Recognizing this site on a Sel1 repeat family protein from Nocardia poses a problem of mixed chemistry. Nonpolar side chains lie among charged ones, so a binder must cover greasy surface without stranding a charge or a backbone amide. The binder here is a nanobody, numbered sequentially along its chain. All structures and effects on binding are computed estimates that no experiment has tested.

Target: MAGTGEANRPLAERYPGTEPVGWRGVTVHPMYSQRLGAEPTVVRLSLRAAAPPSGLLGLGIGLSVIDGYVMLRGSRLPGVDVWSDALAEGIDLRLSGTGPAAAYTLTPVWMTAAGAVESWTGNYGLVIERGTGATMVLRCSTGVGEPDFGELVVAVTATVDAAGDQDRFRSALYHLGVEAHTRGDLDQARRLWRQAADLGHAGAAYDLGVVGYRTHEFDEVQRWWRMAAEQGDSRAMAGLAEVLERRGDSEAARRWRAQAQDG

Starting nanobody: EVQLQASGGGLVQPGGSLRLSCAASGITFSEYMMSWYRQAPGKQREVVATITAGGSPLYQDSVEGRFTISRDMAKNTVYLQMNSLKPEDTAVYFCNARDSYVSEVQYWGQGTQVTVSS

Predicted structure:
Amino acid sequence: MAGTGEANRPLAERYPGTEPVGWRGVTVHPMYSQRLGAEPTVVRLSLRAAAPPSGLLGLGIGLSVIDGYVMLRGSRLPGVDVWSDALAEGIDLRLSGTGPAAAYTLTPVWMTAAGAVESWTGNYGLVIERGTGATMVLRCSTGVGEPDFGELVVAVTATVDAAGDQDRFRSALYHLGVEAHTRGDLDQARRLWRQAADLGHAGAAYDLGVVGYRTHEFDEVQRWWRMAAEQGDSRAMAGLAEVLERRGDSEAARRWRAQAQDG
Amino acid sequence: EVQLQASGGGLVQPGGSLRLSCAASGITFSEYMMSWYRQAPGKQREVVATITAGGSPLYQDSVEGRFTISRDMAKNTVYLQMNSLKPEDTAVYFCNARDSYVSEVQYWGQGTQVTVSS
Repeated sequence: MAGTGEANRPLAERYPGTEPVGWRGVTVHPMYSQRLGAEPTVVRLSLRAAAPPSGLLGLGIGLSVIDGYVMLRGSRLPGVDVWSDALAEGIDLRLSGTGPAAAYTLTPVWMTAAGAVESWTGNYGLVIERGTGATMVLRCSTGVGEPDFGELVVAVTATVDAAGDQDRFRSALYHLGVEAHTRGDLDQARRLWRQAADLGHAGAAYDLGVVGYRTHEFDEVQRWWRMAAEQGDSRAMAGLAEVLERRGDSEAARRWRAQAQDG
Repeated sequence: EVQLQASGGGLVQPGGSLRLSCAASGITFSEYMMSWYRQAPGKQREVVATITAGGSPLYQDSVEGRFTISRDMAKNTVYLQMNSLKPEDTAVYFCNARDSYVSEVQYWGQGTQVTVSS
């Protein structure tokens, strides 16, 4: 009576976090993940085969970008769903990371007869195969019915955009932080500005200090404004001098104030 | 602004026909999946027919062969031709537009009542 209890659980319940499991001698993954570098990446998705379970209104690939975005119709989005008609034509998606841990993921998604978009449930999963050259082939099972990795087969090719450069990447992180701040998402603004500042963006460091000042986080403000001041930001030099003086370090405050006036 | 205006409902005897229309503004059909949903009293809303951005129709099993979804790109209007109507088709019918890439972005029209009664 070997092994039947584990074999009867849906695959979604068997993945340890984001790690794969074994199923009938193959490795099955809950997602396809790839890191994004400093330069924009074009990800091409194209359909190789589709044999959906009966009753679905849609079958496709959900793309998500972690610490980054996909460009669609002039907008920066955290993700998109690409349905089988677009996959059949083939689609190029332009992705950009906003930090050193940026990545994208691909998972099967499907639309039920009720119109709900679902993922991550039932016997969903991917078998990942190398194709020709840099192409990867994703054999996907939806969460409907028994595992069947012939239900959706998609080719993936990623090409780094040669036009990218570090200065544009750093500037993009900063401007995404400004956009997040404008819509009131302060936590995301701080995350994006920290990434830009860690890459040497003085304006992001200055803005982190401004936000920290408003929230009375003066240890953080001093650290960020020192970083910006050391890169020549005269606003940060003046702000740092003010914070140092309030904290009783008048000698350091005088030095920074004098340097702000030299600039 | 996106607006969907559904019309064409009414009272009809079993075996009869109705044609629903959904006039859309603020979207283009090449970027949206258009669907007809229905909701009977006390039941959950369900999809009856969908036409993809690429123009491919799909039907719920219970209406296939009786209902036809179509669109007129020049008039920016989606239609649902309903033939051989049954009492169980009685519901409020809603037009829905869903972005073909951002599945969370969708818009609903106001409902139009379809009543099939002898």

## Step 1: Position 52

The first mutation is T52S, in CDR2, where the threonine rests against the target's D85. The modelled interface improves, and S52 is carried forward. Serine keeps the contact and adds a hydrogen bond to D85, perhaps because its hydroxyl turns more freely without a neighboring methyl group.

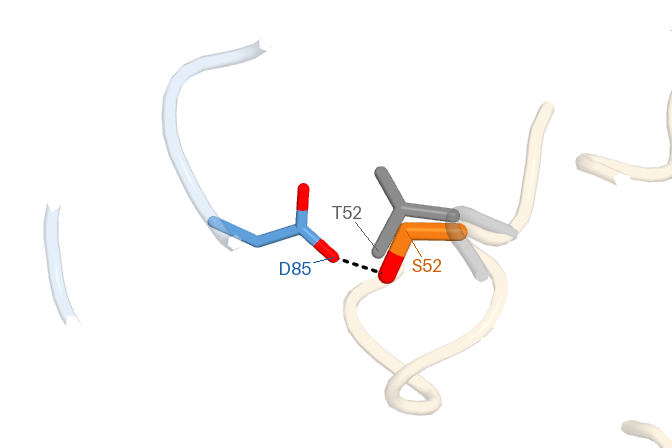
T52S beside the target's D85, with the old side chain gray, the new one orange and target residues blue. The close-ups each come from a single predicted structure, whose polar contacts are dashed; the text counts only contacts that most of the models share.

## Step 2: Positions 52, 99 and 100

In S52K/D99E/S100Y, the outgoing S52 bonds to the target's D85, D99 forms a salt bridge with R73, and S100 grazes D81 and W83. The variant scores below the best design so far. The pose shifts, and although Y100 gains bonds to the target's W83 and D85, K52 makes only glancing contact and E99 has no steady partner. The lost polar pairs probably outweigh the gains.

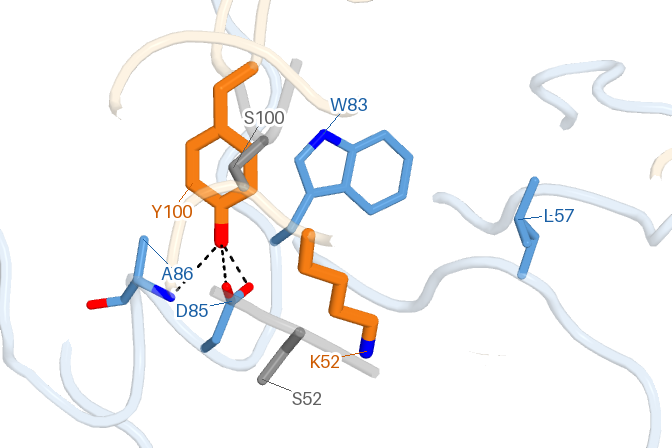
S100Y and S52K near the target's L57, W83 and D85.

## Step 3: Positions 31, 52 and 103

E31D/S52T/S103P alters E31, which pairs with the target's R73 and R194, S52, which bonds to D85, and S103, which bonds to D81 and lies against V117. The predicted effect is strongly negative. T52 retains the D85 bond, but the shorter D31 loses the R73 salt bridge, and proline has no donor for D81. Either loss may contribute.

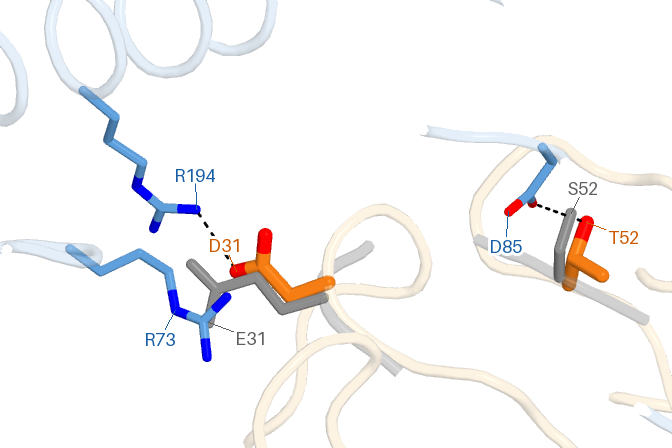
E31D and S52T with the target's R73, D85 and R194.

## Step 4: Positions 98, 101 and 103

R98D/Y101H/S103F falls within CDR3. R98 bonds to the backbone of the target's G115, Y101 nestles among L72, V80, V82 and I91 while pairing backbones with D81, and S103 bonds to D81. The variant is far inferior by the score. It yields no reliable pose, but a charge reversal, a more polar ring and a lost hydroxyl are all plausible causes.

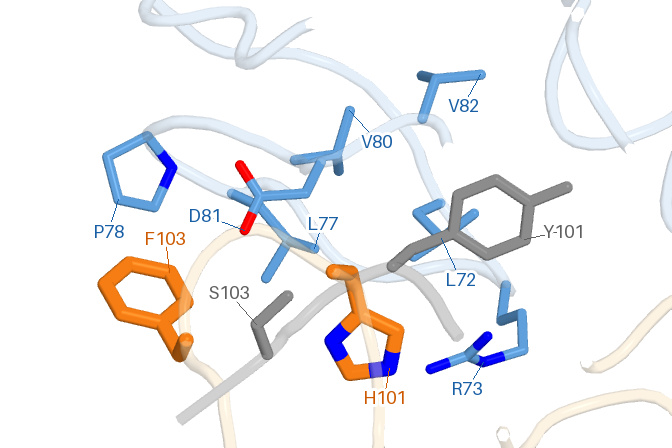
Y101H and S103F overlaid near the target's L72, V80 and D81.

## Step 5: Position 99

D99Q replaces the aspartate paired with the target's R73. The modelled interface deteriorates sharply, and no convincing arrangement of the chains emerges. This lone mutation shows that D99 matters. Since glutamate also fails to hold R73 in step 2, both charge and length probably count.

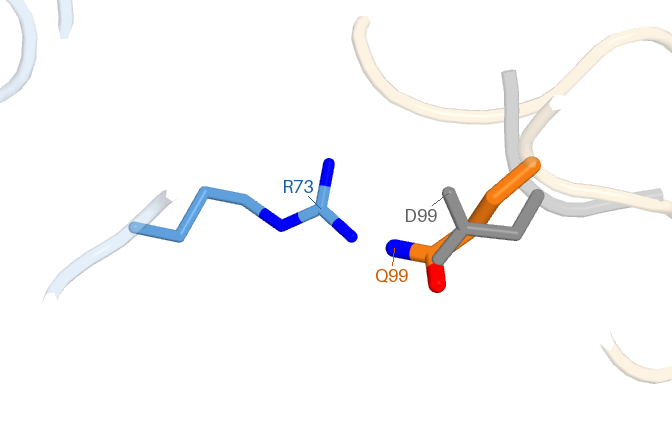
D99Q overlaid beside the target's R73.

## Step 6: Positions 98, 100 and 101

R98W/S100W/Y101F changes the arginine bonded to the target's G115, the serine brushing W83 and the tyrosine in the nonpolar cluster around L72. This design scores far below the best so far, and its placement is uncertain. Two tryptophans may crowd the loop, so the result cannot tell us whether Y101 needs its hydroxyl.

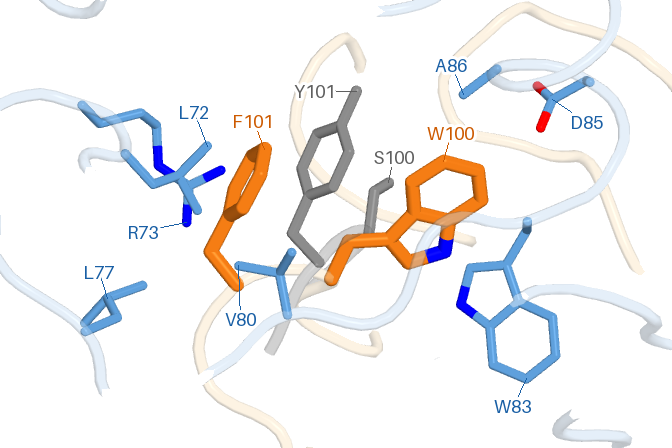
Y101F and S100W overlaid near the target's L72, V80 and W83.

## Step 7: Positions 31, 56 and 103

E31D/S56R/S103N revisits E31, partner of the target's R73 and R194, and S103, partner of D81, and includes S56, at the edge of D85. The predicted effect is negative. D31 now keeps only the R73 salt bridge, R56 leans on D85, and N103 bonds to W83 instead of D81. As in step 3, a lost salt bridge and a lost D81 bond are both suspects.

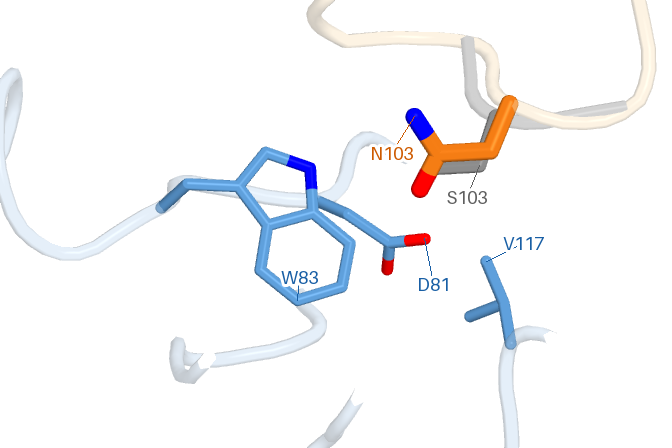
S103N among the target's D81, W83 and V117.

## Step 8: Positions 28, 59 and 101

In T28L/Y59F/Y101G, the original T28 and Y59 only skim the target's R194 and L57, whereas Y101 sits against L72, V80, V82 and I91. By the score, the variant is markedly inferior. No dependable pose is found. The likeliest cause is glycine, which would leave the nonpolar cluster uncovered and loosen the loop.

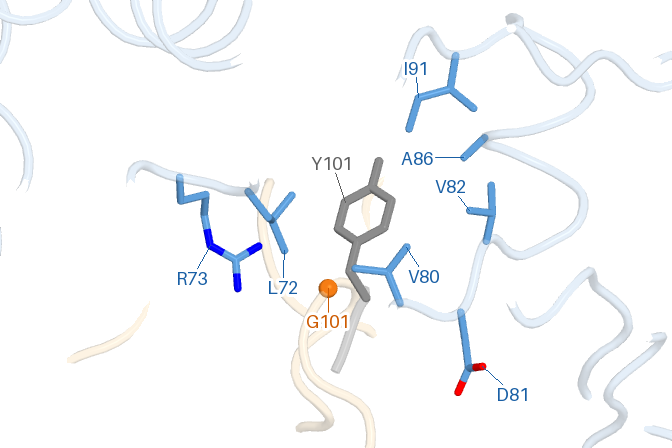
Y101G overlaid near the target's L72, V80, V82 and I91.

## Step 9: Positions 56, 98 and 101

S56G/R98F/Y101V removes a light touch on the target's D85, the arginine bonded to G115 and the ring beside L72. The modelled interface deteriorates greatly, leaving the binding geometry unresolved. Phenylalanine cannot supply arginine's hydrogen bond, and valine is probably too short to replace tyrosine.

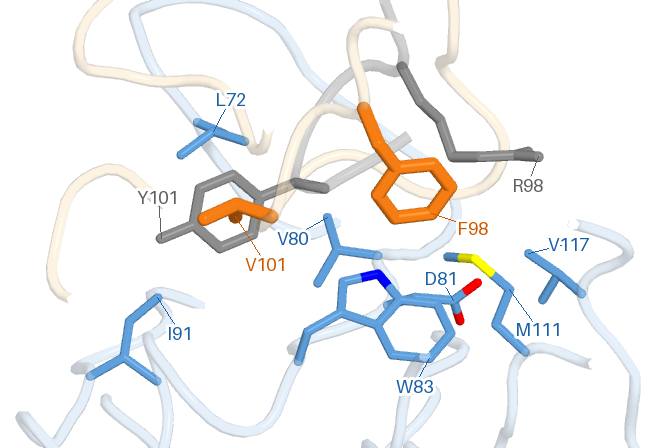
Y101V and R98F near the target's L72, V80, I91 and M111.

## Step 10: Positions 54, 100 and 102

G54F/S100A/V102I changes three residues in faint contact: G54 with the target's D85, S100 with D81 and W83, and V102 with L72, R73 and L77. The variant is superior by the score, and all three mutations are kept. F54 lies along the target's helical D85, A86 and E89, I102 settles against L72 and L77, and A100 remains peripheral. The added packing is a likely reason, though the credit cannot be divided.

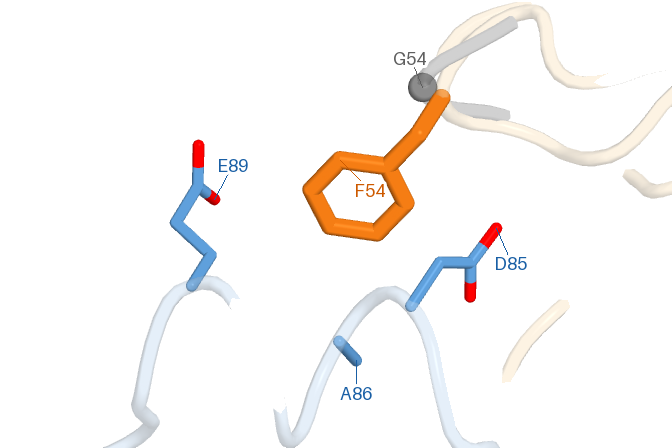
G54F beside the target's D85, A86 and E89.

## Step 11: Positions 29, 52 and 56

F29L/S52H/S56T replaces F29, which has no steady target contact, S52, bonded to the target's D85, and S56, which brushes it. The predicted effect is positive, making this the best design so far. L29 and T56 add no contacts, while H52 bonds to the backbone of the target's L57 and fits against W83 and D85. The binder's A53 and F54 now bond to D85 through their backbones, and M33 reaches W83. This network plausibly outweighs a few packing contacts lost elsewhere.

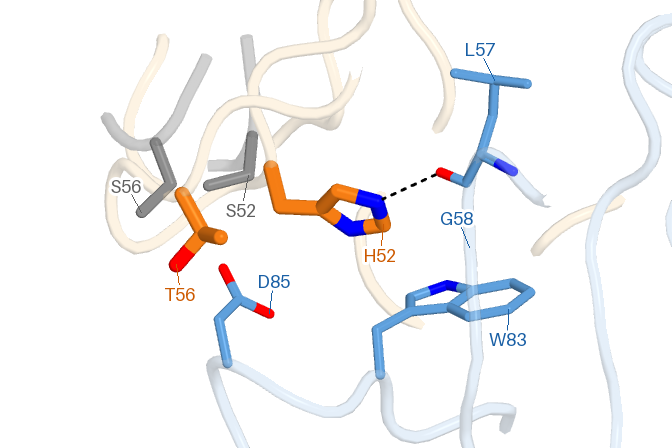
S52H and S56T near the target's L57, W83 and D85.

## Step 12: Positions 33, 52 and 102

M33L/H52V/I102W alters M33, against the target's W83 and M111, H52, bonded to L57, and I102, against L72 and L77. The variant scores well below the best design so far and cannot be placed with confidence. Valine cannot make histidine's hydrogen bond, and tryptophan may be too bulky at 102.

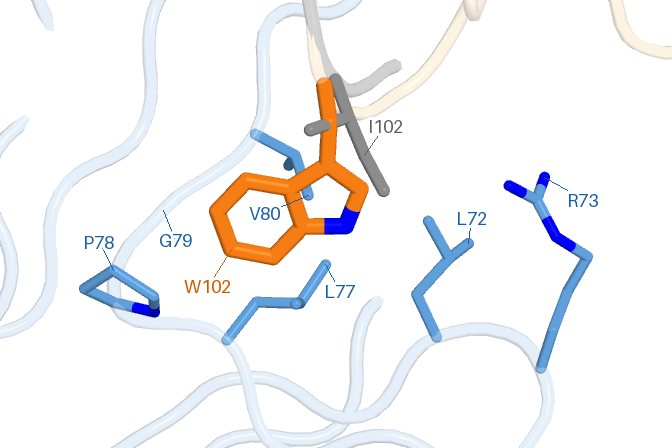
I102W overlaid near the target's L72, R73 and L77.

## Step 13: Position 54

F54R exchanges the ring lying along the target's D85, A86 and E89. The score is essentially unchanged, and F54 stays. Arginine preserves the packing and the backbone bond, and adds a salt bridge with E89. That bridge may only repay the cost of desolvating and ordering a flexible, charged side chain.

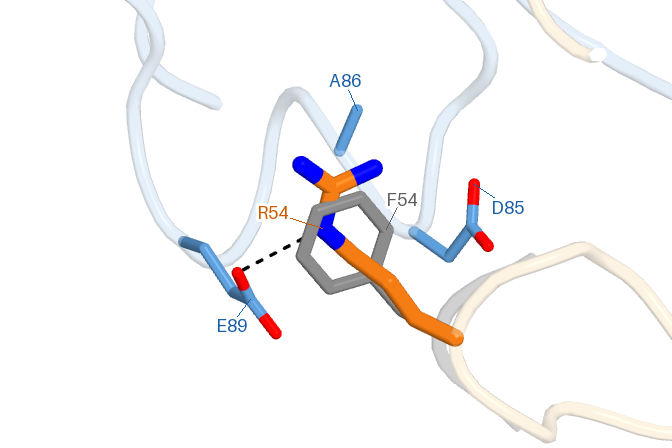
F54R beside the target's D85, A86 and E89.

## Step 14: Positions 33, 52 and 102

M33Q/H52Q/I102V again changes the residues touching the target's W83 and M111, L57, and L72 and L77, respectively. The predicted effect is about neutral, so the mutations are not kept. Q33 holds W83 but loses M111, Q52 bonds to the target's S84, and V102 loosens its contacts. The new bond may compensate, but the contacts do not clearly explain the tie.

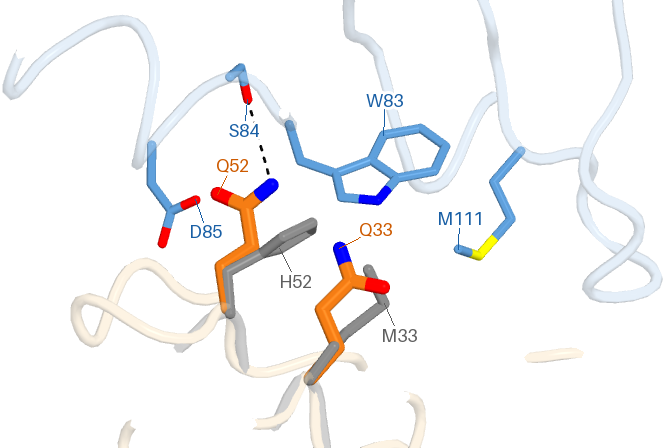
H52Q and M33Q near the target's W83, S84, D85 and M111.

## What the target asks of a binder

The best design overall comes from step 11 and differs from the start by F29L/T52H/G54F/S56T/S100A/V102I. It scores far above the starting nanobody, with a confidently predicted interface.

Final nanobody: EVQLQASGGGLVQPGGSLRLSCAASGITLSEYMMSWYRQAPGKQREVVATIHAFGTPLYQDSVEGRFTISRDMAKNTVYLQMNSLKPEDTAVYFCNARDAYISEVQYWGQGTQVTVSS

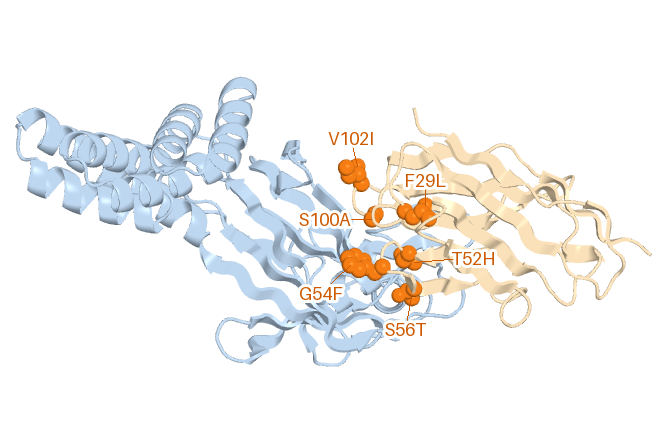
The final complex, with the target pale blue, the binder pale orange and side chains that differ from the start as orange spheres.

In CDR3, the predictions favor aspartate at 99 facing the target's R73. They also favor R98 bonded to G115, Y101 against L72, V80 and I91, and a small hydroxyl at 103 for D81, although these three are only ever changed alongside other residues. Isoleucine or valine suits 102.

In CDR2, they favor a hydrogen-bonding side chain at 52, such as histidine, and a large one at 54, phenylalanine or arginine, along the helix bearing the target's D85. The binder's M33 covers W83, and its untested framework residues Y37 and V47 meet the target's G115, L57 and A113.

The predictions weigh against neutralizing D99 and against combinations that shorten E31, shrink Y101, displace R98 or introduce tryptophan into CDR3. An extra salt bridge alone need not raise predicted affinity.